Designing an antibody Fv against a YolD-like protein

The target is a YolD-like family protein from Paenibacillus: MKQESRPREKPILDQKEWDIIDLSLYHSMEDHAPVTLTLWDPFVDRKAKGIVMQVDRQLKRIKLRWSEDDWDWIDMNEIIALSN

The starting Fv has a heavy chain (HC) and a light chain (LC), each numbered sequentially: VH: QVQLQQSDAELVKPGASVKISCKASGYTFTSGYFHWAKQKPEQGLEWIGYINLYNGNTKYNEKFKGKATLTADKSSSTAYMQLNSLTSEDSAVYFCKRGAYSHWGQGTTLTVSS VL: DIQMTQSPASLSVSVGETVTITCRASENVGDELAWYQQKQGKSPQLLVYAVDKLKDGVPSRFSGSGSGTQYSLKINSLQSEDFGSYYCQHSYDEFLTFGGGTRLEIK

Predicted starting complex, target first:
């Protein structure tokens, strides 16, 4: 399959869509429950699975534990969808 | 398993610039963050800054603003650090890393000599 | 920015001895503290994460402890392969901040 080479426009999340995502991030953090994030890319969306360890609202990023002994940052503006 | 391969050692003259690369390979990380650190001989580690490979967002330690410029090439999973206006104080081993705790590159030795 | 003060800067000790290396943070870093070992000419290698969790494959003679602003790495019954440099690191704020390091040398 040939990948689309033209950049896509980033979807604009309305407040309701963002509120749903935000609640799911908080749920993952509170319950130590895994989530799968869909991360925006101009060509091909990415999936990131992990447990939310922290939501940093000043820097607008989350701390996602992606393995047993490590974590990394995901910028909030990359998140366009979330599933449990 | 993720591996970080850095470019070879560099010997350069004062006033020059150098660009050090860090290529990620292995299975895909969930994040695009690449961090860089400096270590002078027999000294500790100093954090330089980060770049997010996917959105280009950067943050610099104030000490390195104007000295270092971070860029990335998403298609090759490679982060770059350019160091400008080199002096002997820039002679060091430079590391890239991903993740908060693990996944270090092997280091790139920079020697600035007249 | 959170400052990390690591001590001692160097130690000269014999195989079989027990040592403790400390890090003091200017603020509470919670469980976002790690310890690394670095051999000369090599990149740092993770020993302990989340204050007291040993990385897989690290000998049990290493242990981490602490909370709040004070953290320690303890090495029981030193082996010859344990000599090198040790660093603490926090990852709580927007930076990765390292302690100044501890060089552990054979007496």
């Amino acid at each position: 399959m040939k990948q689309e080479s033209r950049p896509r426009e980033k979807p604009i999340l309305d407040q309701k869509e963002w509120d749903i995502i935000d609640l799911s991030l908080y749920h993952s953090m509170e319950d130590h429950a895994p989530v799968t994030l869909t991360l925006w890319d101009p060509f091909v969306d990415r999936k990131a699975k992990g447990i939310v360890m922290q939501v940093d609202r000043q820097l607008k990023r989350i701390k996602l534990r992606w393995s047993e002994d490590d974590w990394d940052w995901i910028d909030m503006n990359e998140i366009i969808a979330l599933s449990n | 398993q993720v591996q970080l391969q850095q470019s070879d050692a560099e010997l350069v003259k004062p006033g020059a610039s150098v660009k050090i690369s860090c290529k990620a390979s292995g299975y895909t990380f969930t994040s695009g963050y690449f961090h860089w650190a400096k270590q002078k001989p027999e000294q500790g580690l100093e954090w330089i800054g980060y770049i997010n490979l996917y959105n280009g967002n950067t943050k610099y330690n104030e000490k390195f603003k104007g000295k270092a410029t971070l860029t990335a090439d998403k298609s090759s999973s490679t982060a770059y650090m350019q160091l400008n206006s080199l002096t002997s104080e820039d002679s060091a081993v430079y590391f890239c890393k991903r993740g908060a705790y693990s996944h270090w590159g092997q280091g790139t030795t920079l020697t600035v000599s007249s | 920015d959170i400052q990390m003060t690591q001590s001692p800067a160097s130690l000269s000790v014999s195989v079989g001895e027990t040592v403790t290396i400390t890090c003091r943070a200017s603020e509470n870093v919670g469980d976002e503290l790690a310890w690394y070992q670095q051999k000369q000419g090599k990149s740092p290698q993770l020993l302990v994460y989340a204050v007291d969790k040993l990385k897989d494959g690290v000998p049990s003679r290493f242990s981490g402890s602490g909370s709040g602003t004070q953290y320690s790495l303890k090495i029981n019954s030193l082996q010859s392969e344990d000599f090198g440099s040790y660093y603490c690191q926090h990852s709580y704020d927007e930076f990765l901040t390292f302690g100044g390091g501890t060089r552990l040398e054979i007496k």

All structures and binding effects here are model predictions, so experiments might show something different.

1. Q: What does HC S31L do to the starting design?

A: It is predicted to weaken binding greatly, so the starting design remains the baseline. HC Ser31 hydrogen-bonds to target Asp72 and the backbone of target Trp73. Leucine is bulkier and has no hydroxyl, which may explain the loss, though the variant cannot be placed reliably on the target.

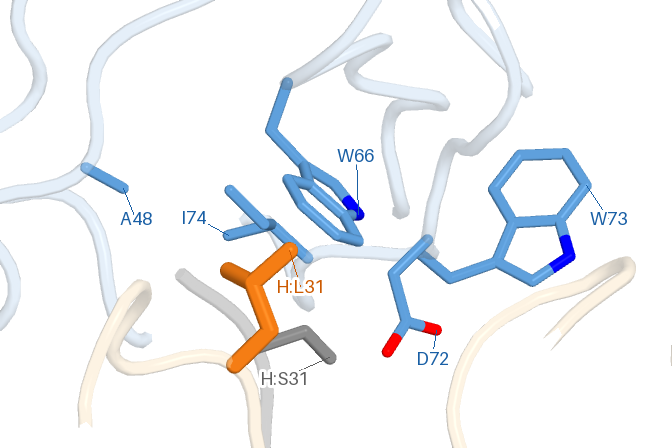
HC S31L near target Asp72 and Trp73, with the old side chain in gray, the new one in orange and target residues in blue. Here and below, any dashes link polar atoms that lie close in one sampled model; the text follows the consensus of the predictions, so the two can differ.

2. Q: How do HC Y50D and HC H103R fare together?

A: They bring a large predicted gain and enter the baseline. HC Tyr50 only grazes target Arg61, whereas Asp50 forms a salt bridge with it. HC Arg103 gives up the histidine's packing against target Trp66 and just brushes target Asp70. Nearby, HC His35 replaces HC Ser31 in hydrogen-bonding to target Asp72. The new charge pair is a plausible contributor, but this round cannot separate the substitutions.

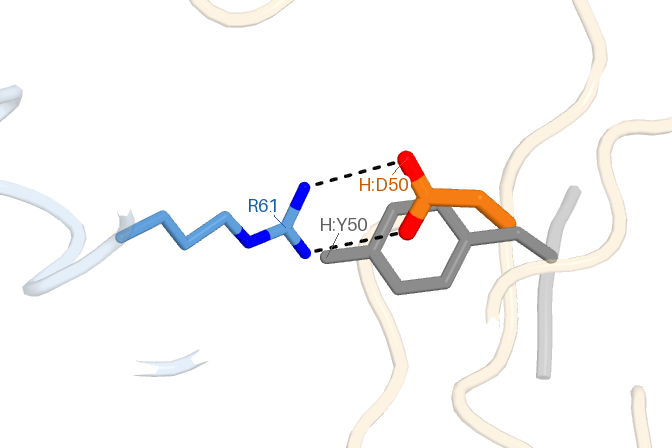
HC Y50D beside target Arg61.

3. Q: What follows from HC N55D, LC Y49M and LC Y92L?

A: Predicted binding is much weaker, and the baseline stands. HC Asn55 hydrogen-bonds to target Asp75, which an aspartate might repel. LC Tyr49 rests against target Glu68 and Asp69, and the LC Tyr92 backbone bonds to target Lys63. With no dependable structure for the variant, it is unclear which change matters most.

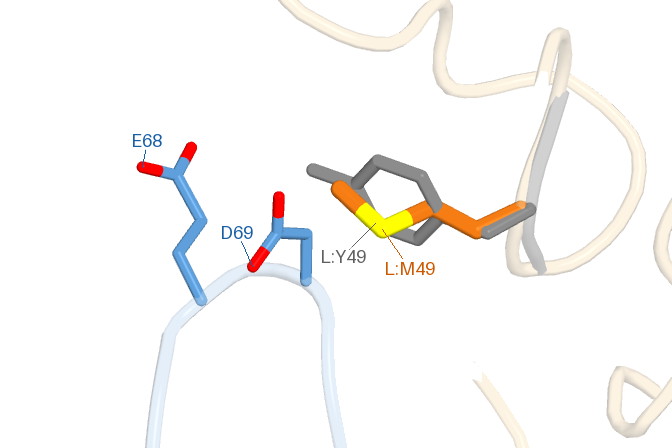
LC Y49M near target Glu68 and Asp69, with the variant laid onto the earlier design's pose.

4. Q: What is the effect of HC H35R, HC G99Y and LC S91Y?

A: The set is predicted to be very harmful and is dropped. HC His35 and the HC Gly99 backbone hydrogen-bond to target Asp72, while LC Ser91 lies against target Trp71. Each replacement is larger, so crowding is a reasonable guess, although the variant's binding position is uncertain.

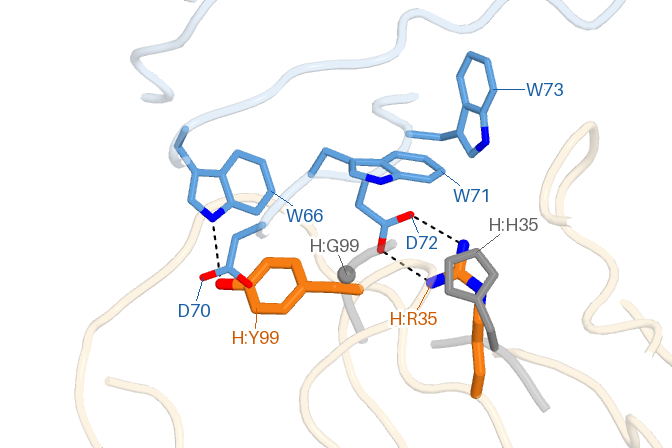
HC G99Y and HC H35R near target Asp70, Trp71 and Asp72.

5. Q: How does the design respond to HC Y33Q, HC N57I and LC S91W?

A: There is a large predicted loss, so none is kept. HC Tyr33 packs against target Trp73 and, like HC Asn57, hydrogen-bonds to target Asp75. The substitutions remove that ring, take away the asparagine's amide and add bulk beside target Trp71. Any of these could hurt, and no trustworthy complex emerges to tell them apart.

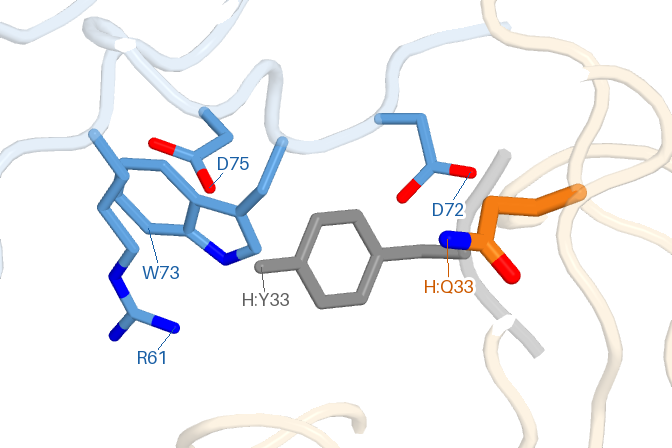
HC Y33Q among target Arg61, Trp73 and Asp75.

6. Q: What does LC S91R do on its own?

A: It is predicted to impair binding and is set aside. Like the serine, LC Arg91 touches target Trp71, and it adds a salt bridge to target Asp72. However, its backbone bond to target Lys63 disappears, as do the HC Asp50 bridge to target Arg61 and the HC Gly99 bond to target Asp72. The long side chain seems to disrupt more than it adds.

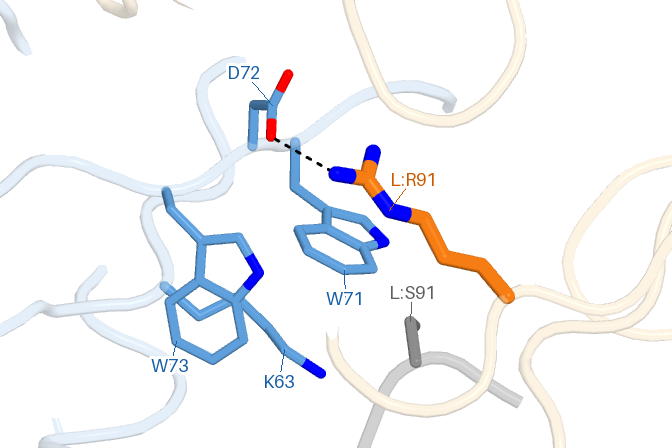
LC S91R near target Lys63, Trp71 and Asp72.

7. Q: What happens with HC D50N?

A: Predicted binding is far weaker, so the aspartate stays. Asparagine is nearly the same size but neutral, and it loses the salt bridge to target Arg61 without finding another stable contact. New LC Glu32 contacts with target Arg65 and Trp71 do not compensate. This single substitution suggests that the negative charge at HC position 50 matters.

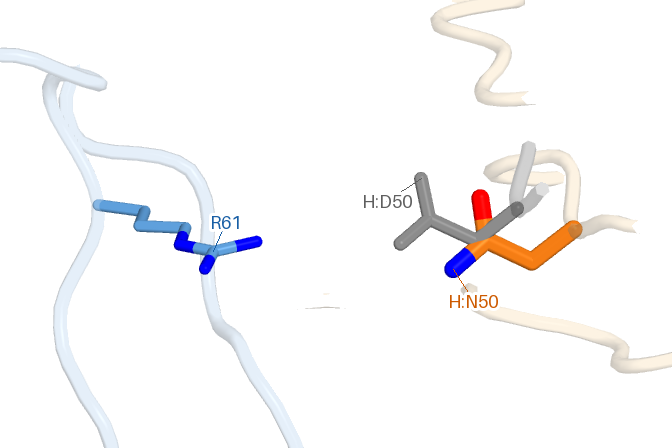
HC D50N beside target Arg61.

8. Q: How does HC T30I compare with the baseline?

A: It is predicted to strengthen binding and is carried forward. HC Thr30 lies against target Ala48, while Ile30 packs against target Trp66 and hydrogen-bonds through its backbone to target Arg46. LC Ser91 also gains a hydrogen bond to target Trp71. The larger, nonpolar isoleucine probably suits the ring of target Trp66.

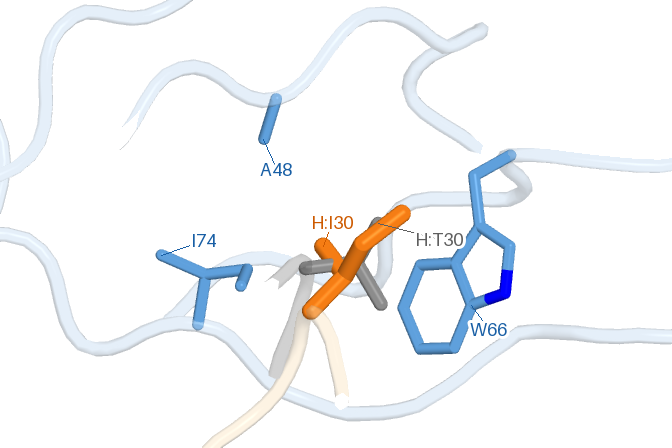
HC T30I near target Ala48, Trp66 and Ile74.

9. Q: What does HC Y101H change?

A: Predicted binding is essentially unchanged, and the baseline keeps tyrosine. Histidine preserves the backbone hydrogen bond to target Asp70, while its packing moves from target Asp69 to Trp71. The exchange appears even, suggesting some freedom in this side chain.

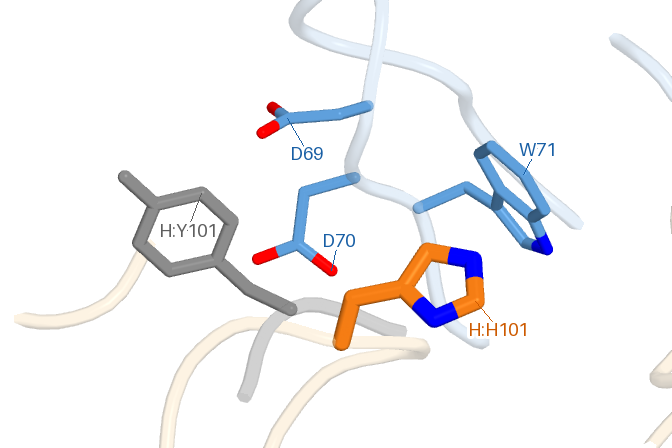
HC Y101H alongside target Asp69, Asp70 and Trp71.

10. Q: What comes of pairing HC G99D with LC S91T?

A: The pair is predicted to weaken binding and is not adopted. HC Asp99 retains the backbone bond to target Asp72 and touches target Trp66, but puts a negative charge near target Asp70 and Asp72. LC Thr91 rests against target Trp71 without the serine's hydrogen bond to it. Repulsion, the missing bond or both could be responsible.

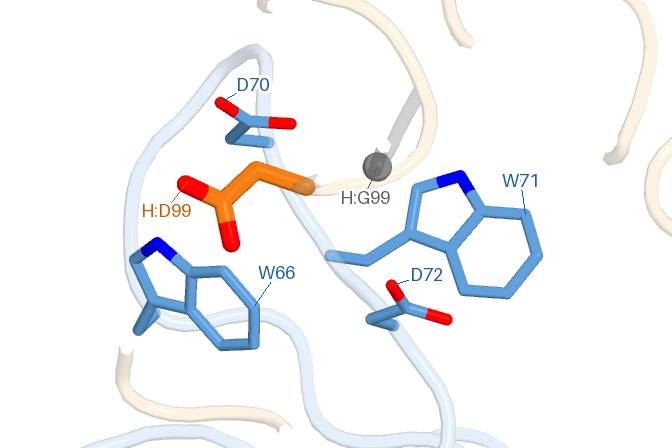
HC G99D near target Trp66, Asp70 and Asp72.

11. Q: How do HC D50W, HC K59L and HC A100R perform?

A: They are predicted to impair binding severely, leaving the baseline as it is. Tryptophan removes the charge that pairs with target Arg61, a likely cost given round 7. HC Lys59 packs against target Leu59 and HC Ala100 against target Trp71, so those changes may contribute too. The variant's own contacts cannot be assigned with confidence.

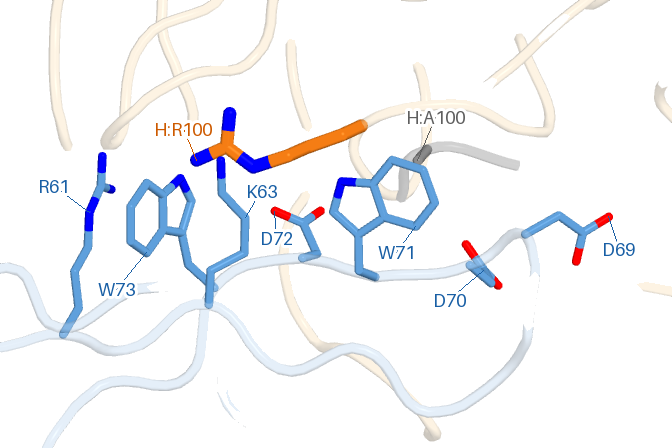
HC A100R near target Lys63, Asp70 and Trp71, with the variant laid onto the earlier design's pose.

12. Q: What results from HC F29I, HC N52S and LC E94P?

A: The result is a predicted loss, and the baseline holds. HC Phe29 packs against target Trp66, whereas Ile29 contacts target Arg46 and Ala48. HC Ser52 keeps the asparagine's hydrogen bond to target Asp75 but loses the one to target Glu78, perhaps because it is shorter. LC Pro94 removes a like charge near target Asp56 but gives up packing against target Leu59. The individual effects remain unresolved.

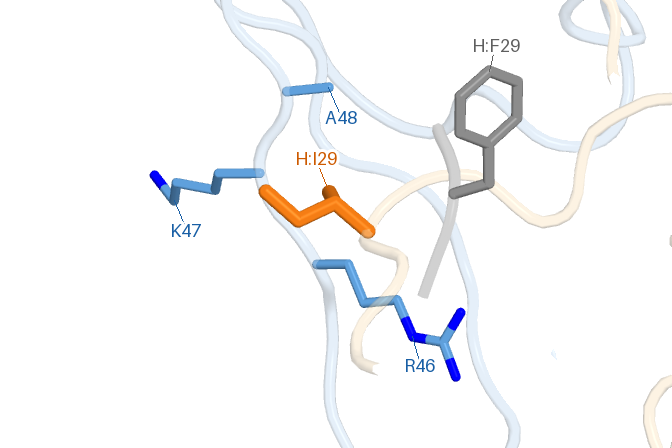
HC F29I near target Arg46, Lys47 and Ala48, with the old binder laid onto the new pose.

13. Q: Where do HC N57Q, HC A100M and LC S91Y leave the design?

A: Predicted binding is much weaker, and they are discarded. HC Gln57 loses the asparagine's hydrogen bond to target Asp75. HC Met100 stays against target Trp71 but lacks the backbone bond to target Asp70, and LC Tyr91 reaches target Trp73. The Fv shifts and the HC Asp50 bridge to target Arg61 breaks, possibly because the added bulk displaces it.

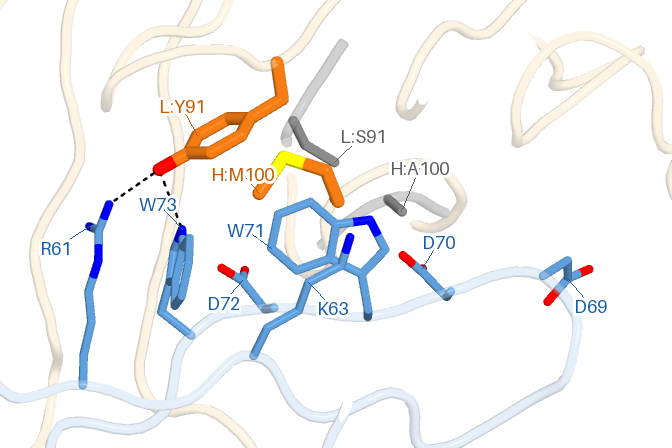
HC A100M and LC S91Y near target Lys63, Trp71 and Trp73.

14. Q: What do HC Y33L and LC Y49R do together?

A: They cause a large predicted loss, so both tyrosines remain. HC Leu33 still touches target Trp73 but has no hydroxyl to bond with target Asp75. LC Arg49 trades the tyrosine's packing against target Glu68 for a salt bridge with target Asp69. HC Phe29 also leaves target Trp66. The new charge pair apparently cannot offset these losses.

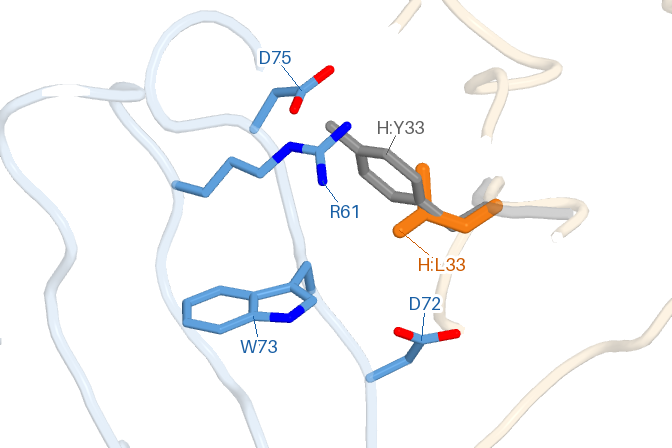
HC Y33L near target Asp72, Trp73 and Asp75.

15. Q: What is the outcome of HC D50A, HC Y54G and HC N57E?

A: They are predicted to be highly harmful and are not retained. Alanine cannot pair with target Arg61, glycine removes the ring lying against target Arg46, and glutamate puts an acid where asparagine bonds to target Asp75. Each is a plausible cost, inferred from the baseline because the variant has no reliable modelled position.

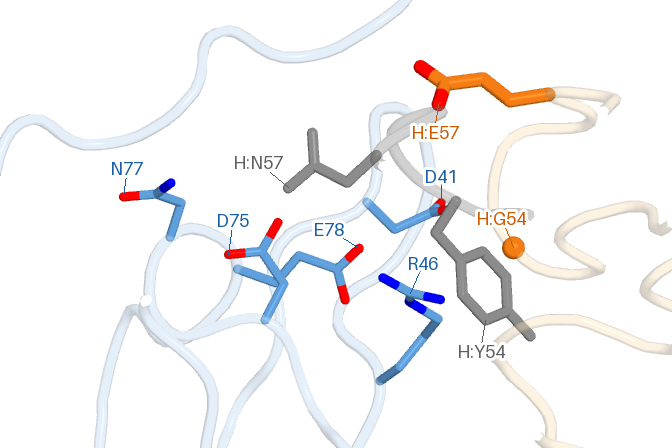
HC Y54G and HC N57E near target Arg46, Asp75 and Glu78.

16. Q: How do HC A100L, HC Y101L and HC S102T affect the design?

A: Together they are predicted to improve binding, and they join the baseline. HC Leu100 keeps the alanine's packing and backbone pairing with target Trp71 and also reaches target Lys63 and Asp72. HC Leu101 retains contact with target Asp69 and adds Trp71. Both lose their backbone bonds to target Asp70. HC Thr102 only skims target Asp69 and Asp70, where serine has no stable contact. Broader packing may explain the gain, but no substitution can be credited alone.

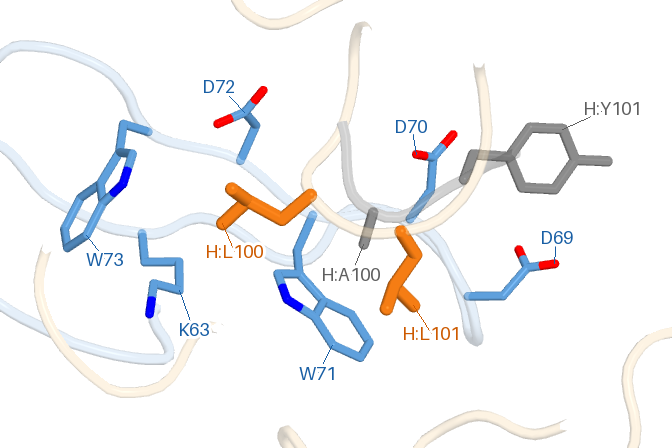
HC A100L and HC Y101L near target Lys63, Asp69, Trp71 and Asp72.

The best design carries HC T30I, Y50D, A100L, Y101L, S102T and H103R, with LC unchanged. Its interface is modelled with confidence, and its predicted binding is much stronger than that of the starting design.

Its sequence is: VH: QVQLQQSDAELVKPGASVKISCKASGYTFISGYFHWAKQKPEQGLEWIGDINLYNGNTKYNEKFKGKATLTADKSSSTAYMQLNSLTSEDSAVYFCKRGLLTRWGQGTTLTVSS VL: DIQMTQSPASLSVSVGETVTITCRASENVGDELAWYQQKQGKSPQLLVYAVDKLKDGVPSRFSGSGSGTQYSLKINSLQSEDFGSYYCQHSYDEFLTFGGGTRLEIK

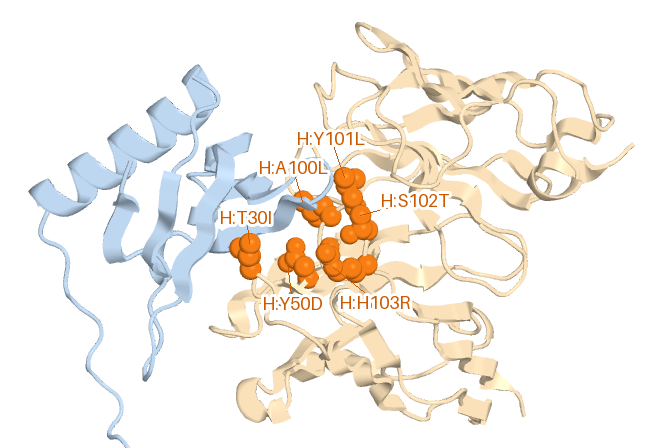
The whole final complex, with the target in pale blue, the binder in pale orange and side chains that differ from the start as orange spheres.

The predictions favor a binder that pairs with this target's charges and covers its exposed tryptophans. The clearest preference is for aspartate at HC position 50, opposite target Arg61. In the final complex, HC Arg103, LC Lys55 and LC Glu32 also form salt bridges with target Asp70, Asp69 and Lys63, respectively, though none is tested alone. Nonpolar side chains are favored at HC Ile30, beside target Trp66, and at HC Leu100 and Leu101, around target Trp71. The leucines are supported only as part of a group, and arginine or methionine at HC position 100 appears only in combinations with large predicted losses.

Along target Asp72 to Glu78, the predictions favor keeping hydrogen-bonding side chains: a small serine at HC position 31 and, on the weaker evidence of combined substitutions, HC Tyr33, His35, Asn52, Asn55 and Asn57. They also favor leaving LC Ser91 and HC Gly99 small. They argue against neutralizing HC Asp50, adding bulk at HC position 31 or LC position 91 and, more tentatively, placing new acids beside target Asp70, Asp72 or Asp75.